# A minibinder against an Aquificaceae molybdenum cofactor guanylyltransferase

A phenylalanine in a target loop is the landmark of this site, with a leucine and a proline beside it and the end of a helix nearby. The target is a probable molybdenum cofactor guanylyltransferase from Aquificaceae, possibly just one domain of it, and the binder has 63 residues.

Target sequence: MECFILAGGQSRRFGEDKILYKLGSKRTIDYIIEEAQKVCDKVFIVAKDREKFKDLHIPVLEDLLPFQAPIVGVYTALKSSGSKEVLILTGDMPLVKKEVLKLLMDSYSSPVTLFSINGKLYPLTAIYSTEILKALEEYIALGKRSLVGFLENVPCKVITEESVKPVDPELASFINMNTREDLSLLLEKIR

Starting binder: SEDDRKADEVIRRLRELAREAGFEDPAERARALLALLARMPVPNLSPENEERIAREYERLLRQ

Predicted complex (target, then binder):
């Protein structure tokens, strides 16, 4: 399965490109790439600025649209893939585990399979079928930008924390890196 | 700047397509404008110029 890591977007609270920030001995993005490579045949990065990632040894795809929204990264992955479905990963969850990704793949049901953890949807750790591409294009074309809003009208299979906890008891795969304060928590879990 | 010229070119082409007659359905027109954007990826645009293109796209949708 092809995996697309969404590395776009500004983080004003972080002050720099957080996905390239060093977390322990490696960059944040390196943890995600290495884990994804354990379960996916091909790994791509989707970004607004390919030059920021030119020193990575995996393919970088530039966002196809000039809008600042996660839905653009999903669109770019679906439009660029030759496969029937794609695995989407956010660059914001550096502790994602291969066991959680395998659970996602084993549980996949078309057209979308994603997690709900403690009542929150995680649409950027999910599998999307290319069959939704036309509906996604129309949604974006009409000026709509909310990925969760789009998914409200799409059949979704939802995996909950009850299924995740046997392979990730601490739900570490869903810890966001949004601020510099989050780095201390993340560092403790890597050690 | 070169970045400004790239953004100006995208905006010019969006305006030209939006002015071409033959779209009776607003959704068809919106799809054509989006298809143009998807065919004209502009690498390394500044956030300011991405915003300019995005705002012009939104303005043209309302015509």
């Amino acid at each position: 399965m092809e995996c697309f890591i969404l590395a776009g977007g500004q983080s004003r609270r972080f002050g720099e490109d957080k996905i390239l920030y060093k977390l322990g001995s490696k960059r944040t993005i390196d943890y995600i790439i290495e884990e994804a490579q354990k379960v996916c045949d091909k790994v791509f990065i989707v970004a607004k600025d390919r030059e920021k990632f030119k020193d990575l040894h995996i393919p970088v795809l530039e966002d196809l649209l000039p809008f600042q929204a996660p839905i653009v990264g999903v669109y770019t992955a679906l439009k660029s893939s030759g496969s029937k479905e794609v695995l989407i990963l956010t660059g914001d969850m550096p502790l994602v585990k291969k066991e959680v990704l395998k659970l996602l793949m084993d549980s996949y049901s078309s057209p979308v399979t994603l997690f709900s953890i403690n009542g929150k949807l995680y649409p950027l750790t999910a599998i999307y079928s290319t069959e939704i591409l036309k509906a996604l294009e129309e949604y974006i074309a009409l000026g709509k930008r909310s990925l969760v809003g789009f998914l409200e009208n799409v059949p979704c299979k939802v995996i909950t924390e009850e299924s995740v906890k046997p392979v990730d008891p601490e739900l570490a795969s869903f810890i966001n890196m949004n601020t510099r304060e989050d780095l201390s928590l993340l560092l403790e879990k890597i050690r | 700047s070169e970045d400004d010229r790239k953004a100006d070119e995208v905006i010019r082409r969006l305006r030209e397509l939006a002015r071409e007659a033959g779209f009776e359905d607003p959704a068809e027109r919106a799809r054509a404008l989006l298809a143009l954007l998807a065919r004209m990826p502009v690498p390394n645009l500044s956030p300011e110029n991405e915003e300019r293109i995005a705002r012009e796209y939104e303005r043209l949708l309302r015509q």

All structures and binding changes here are computed, with nothing measured in the lab. Each variant is compared with the parent, the best design up to that point. Swaps are always in the binder, and the residues they contact belong to the target.

## A to N at position 54

A54, in the binder's third helix, rests against the target's F67. Swapping it for N may leave the binder about as potent as the parent, by prediction. N54 keeps F67 and hydrogen bonds to R145, while binder E58 loses its salt bridge to R145, so the changes may cancel. The parent stays.

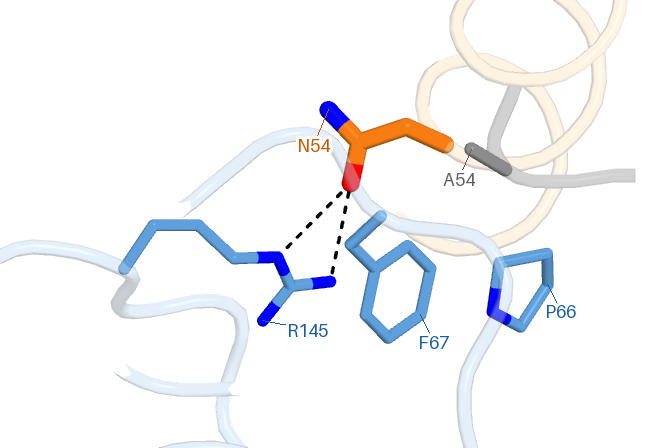
A to N at position 54 near P66, F67 and R145, with the old side chain gray, the new one orange and target residues blue. These views use one predicted model apiece and draw its polar contacts as dashes; the text goes by what most predictions agree on, which may be fewer bonds.

## A to S at position 30, R to E at position 31

In the second helix, A30 touches A141 and R31 forms a salt bridge with E138. The pair renders the binder far less potent in the prediction. No reliable pose emerges. Placing an acid opposite E138 could cause repulsion, but the serine may also contribute. Both swaps are dropped.

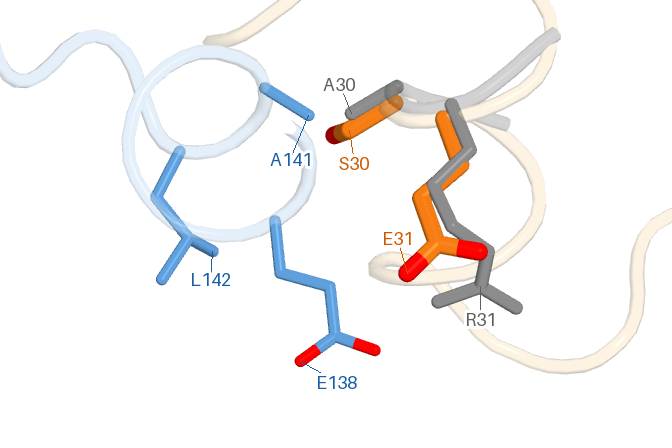
A to S at position 30 and R to E at position 31, with E138, A141 and L142.

## L to Y at position 34

L34, in the second helix, nestles among L65, F67, E137, I140 and A141. When Y is introduced here, predicted binding declines sharply. Y34 hydrogen bonds to Y75 but loses F67 and E137, and binder A30 leaves A141. The ring probably fits this largely nonpolar hollow poorly, and leucine stays.

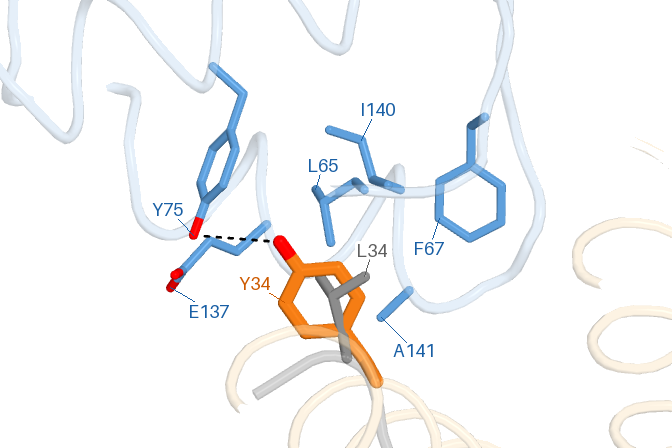
L to Y at position 34, among L65, F67, Y75, E137, I140 and A141.

## E to D at position 50

E50, in the third helix, forms a salt bridge with K48, touches P66 and hydrogen bonds to Q68. The thing to know about this swap is that it strengthens the modelled interaction. D50 keeps K48 and P66 but gives up Q68. The shorter acid may hold the salt bridge with less flexibility to lose. This variant becomes the parent.

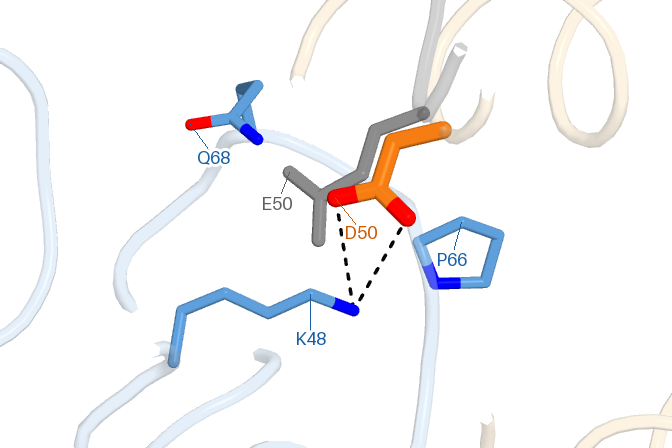
E to D at position 50, with K48, P66 and Q68.

## A to Q at position 54

A54 still lies against F67. In this binder, glutamine here reduces predicted binding. Q54 touches F67 without the R145 hydrogen bond that asparagine makes, so it may add polar bulk for no return. Alanine stays.

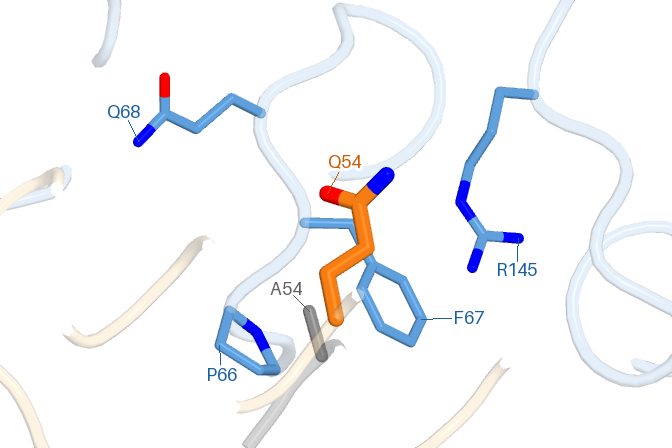
A to Q at position 54, with P66, F67, Q68 and R145.

## A to K at position 30, L to Y at position 37

A30 meets A141, and L37, further along the second helix, covers P66 and F67. These swaps may render the binder far less potent than the parent, as modelled. Its placement becomes uncertain. Either larger side chain could crowd the interface, and neither is kept.

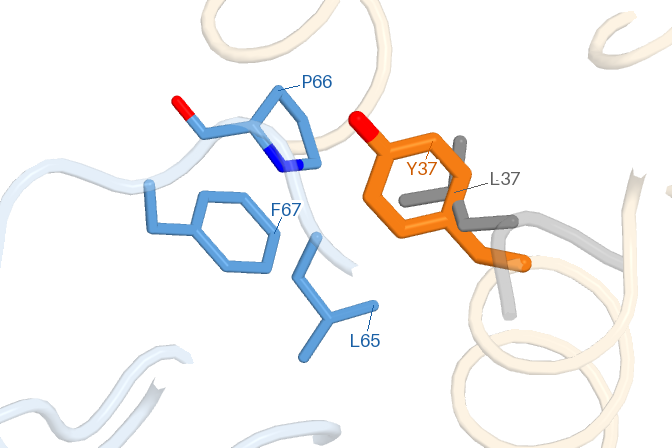
L to Y at position 37 near L65, P66 and F67, with the variant laid onto the earlier design's pose.

## A to S at position 30, E to W at position 58

A30 contacts A141, while E58 in the third helix pairs with R145. Together the swaps render the binder much less potent in the prediction. There is no dependable pose. A hydroxyl against A141 or a bulky, uncharged ring facing R145 could be responsible. The parent stays.

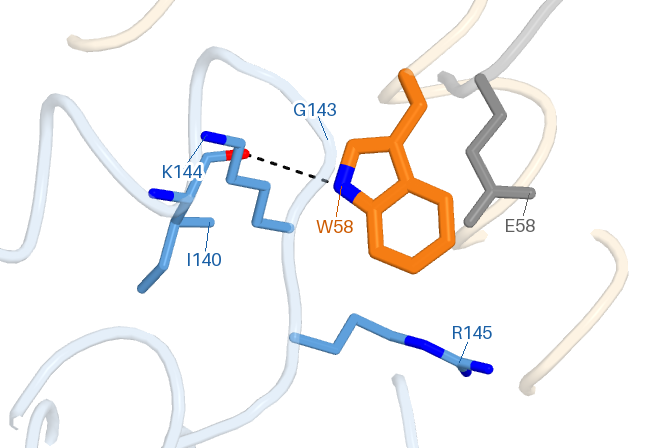
E to W at position 58, with I140, G143, K144 and R145.

## P to G at position 43, L to I at position 61

P43, in a binder loop, touches E62, and L61 in the third helix touches L142. When both swaps enter the parent, predicted binding improves. G43 only grazes K48, E62 and D63, I61 keeps L142, and binder V42 now reaches L65. A freer loop or a better fit at L142 could explain the gain. Both swaps carry forward into the new parent.

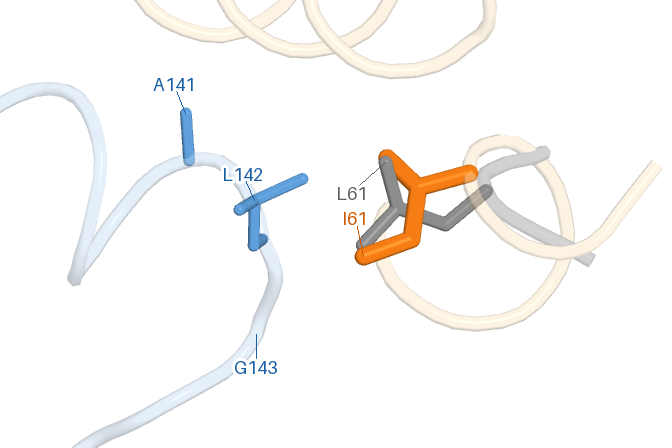
L to I at position 61, with A141, L142 and G143.

## A to V at position 30, P to E at position 47

A30 sits against A141, whereas P47 in the third helix has no lasting target contact in this parent. The thing to know about this pair is that it greatly weakens the computed interaction. No trustworthy pose results. Valine may crowd A141, or losing proline may alter the start of the helix. Both are dropped.

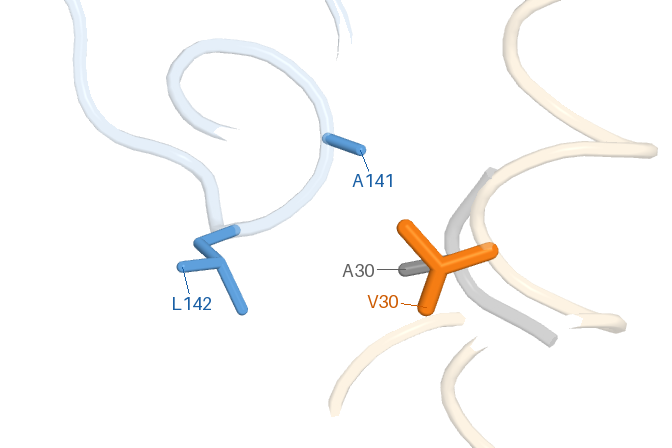
A to V at position 30, with A141 and L142.

## G to K at position 43

G43 makes only glancing contact with K48, E62 and D63. In this binder, lysine here does little to alter predicted binding. K43 merely brushes E62, D63 and L64, and binder V42 loses K48 and L65. Tolerance of such different residues suggests an exposed position. Glycine stays.

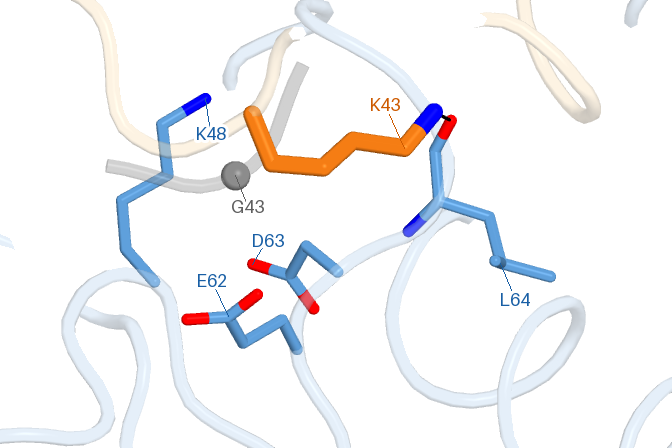
G to K at position 43, with K48, E62, D63 and L64.

## L to I at position 37, E to S at position 58

L37 lies over P66 and F67, and E58 pairs with R145. The two swaps may render the binder less potent than the parent, by prediction. I37 trades F67 for L65, and S58 holds no lasting contact. Either the lost ring contact or the lost salt bridge could account for it, and the parent stays.

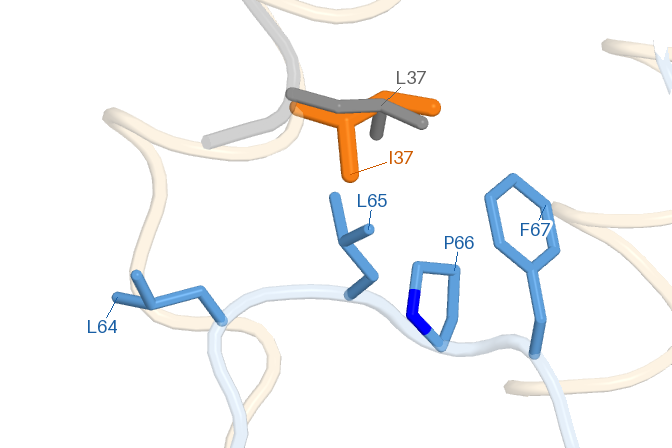
L to I at position 37, with L64, L65, P66 and F67.

## Y to L at position 57

Y57, in the third helix, leans on F67 and A141 and hydrogen bonds to the A141 backbone. This swap renders the binder far less potent in the model. The complex has no reliable arrangement, plausibly because leucine supplies neither the aromatic face nor the hydroxyl. Tyrosine stays.

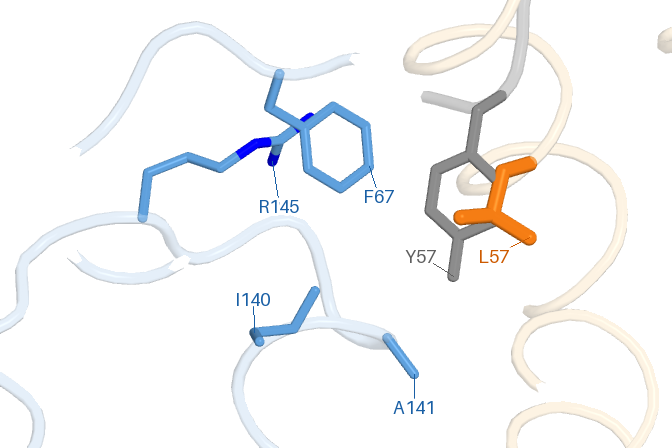
Y to L at position 57, with F67, I140, A141 and R145.

## A to H at position 38

A38, in the second helix, just skims L64, L65 and Y75. When histidine is introduced, predicted binding declines. H38 presses against L64, Y75 and K79, so added contact is not enough. Crowding or partial burial of a polar ring may be the cost. The swap is dropped.

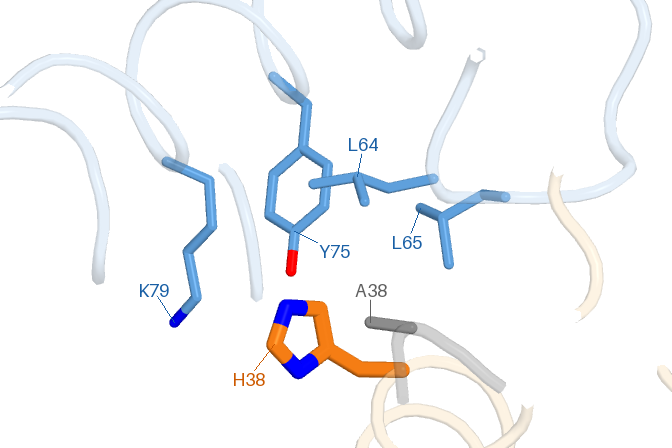
A to H at position 38, with L64, L65, Y75 and K79.

## Y to H at position 57

Y57 spans F67 and A141. The thing to know about histidine here is that it weakens the predicted interaction, though less than leucine does. H57 keeps F67 and hydrogen bonds to R145, but A141 is lost, as is binder E58's salt bridge. A smaller ring seems to do only part of tyrosine's job. The parent stays.

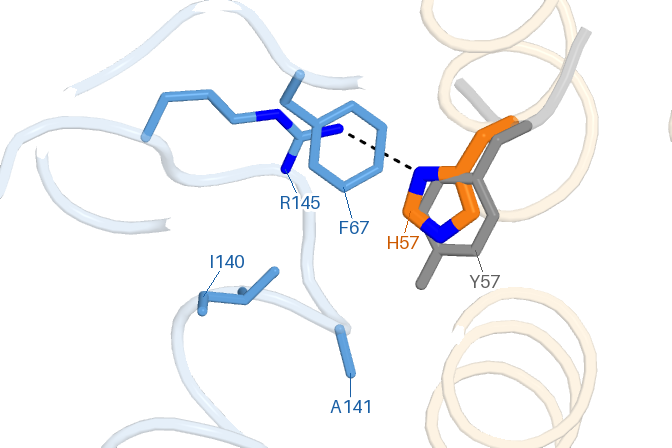
Y to H at position 57, with F67, I140, A141 and R145.

## V to T at position 42

V42, in the binder loop, touches L65 and makes a backbone hydrogen bond to K48. In this binder, threonine leaves computed binding about the same. T42 keeps the hydrogen bond and loses L65, suggesting that this nonpolar contact adds little. Valine stays.

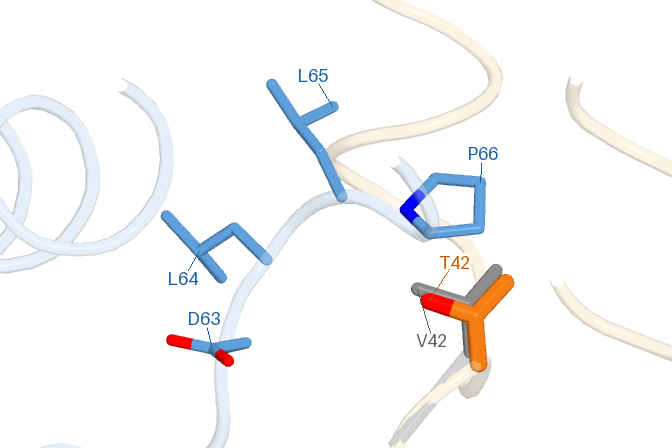
V to T at position 42, with D63, L64, L65 and P66.

## N to E at position 44, A to V at position 54

Loop residue N44 touches D49 and makes a backbone-to-backbone hydrogen bond with K48, while A54 faces F67. This pair may render the binder far less potent than the parent, as modelled. No convincing pose remains. Glutamate could repel D49, or branched valine could crowd F67. Neither is kept.

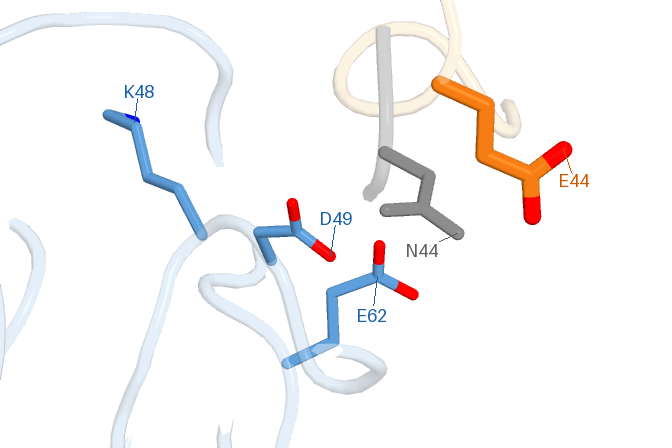
N to E at position 44, with K48, D49 and E62.

## N to S at position 44

N44 holds the K48 backbone and lies against D49. This swap renders the binder neither clearly more nor less potent in the prediction. S44 only brushes K48 and E62, so asparagine's contacts appear dispensable. The parent stays.

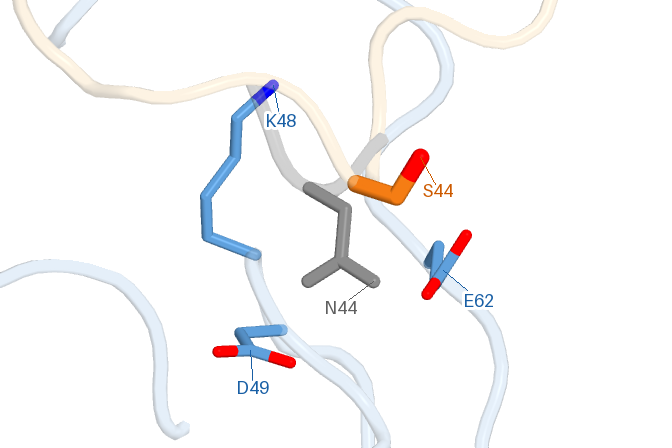
N to S at position 44, with K48, D49 and E62.

## E to D at position 58

E58 forms a salt bridge with R145. When aspartate is introduced, predicted binding holds roughly steady. D58 keeps the bridge, suggesting that either acid can reach the flexible arginine. Glutamate stays.

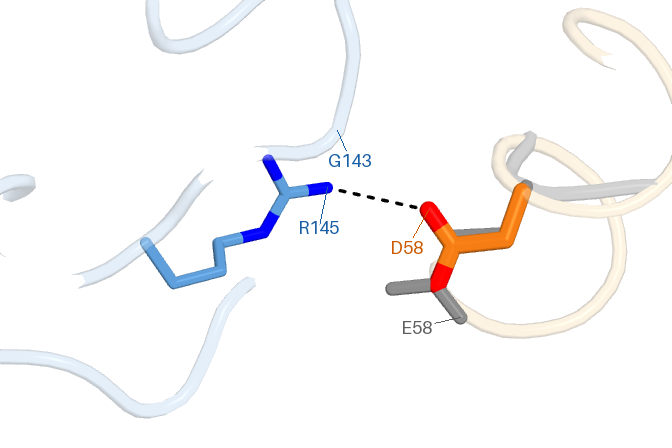
E to D at position 58, with G143 and R145.

## What the predictions favor

The best design carries E to D at position 50, P to G at position 43 and L to I at position 61. It is predicted to bind better than the start, with a confidently modelled interface.

Final binder: SEDDRKADEVIRRLRELAREAGFEDPAERARALLALLARMPVGNLSPENDERIAREYERLIRQ

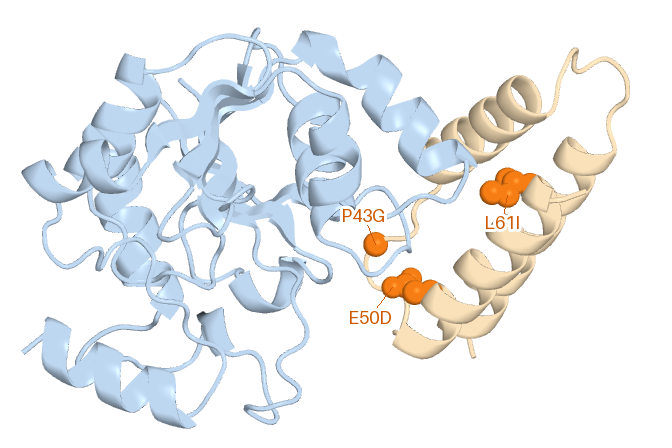
The final complex, with the target pale blue, the binder pale orange and side chains that differ from the start as orange spheres.

The predictions favor close nonpolar packing around the target's L65, P66, F67 and A141, supplied by binder L34, L37, I53, A54 and Y57. The clearest preferences are leucine over tyrosine at 34 and tyrosine at 57, which joins F67 to the A141 backbone. Binder I61 extends this surface to target L142.

Around that core, the predictions favor complementary charges: aspartate at binder position 50 for target K48, either acid at 58 for R145, and probably arginine at 31 for E138. Binder loop positions 42 to 44 tolerate the single swaps tried.

Small residues look safest at binder positions 30, 38 and 54. Histidine at 38 and glutamine at 54 are best avoided, although asparagine at 54 is tolerated. Every variant that replaces A30 loses its pose, but each carries a second swap, so the need for alanine there remains an inference.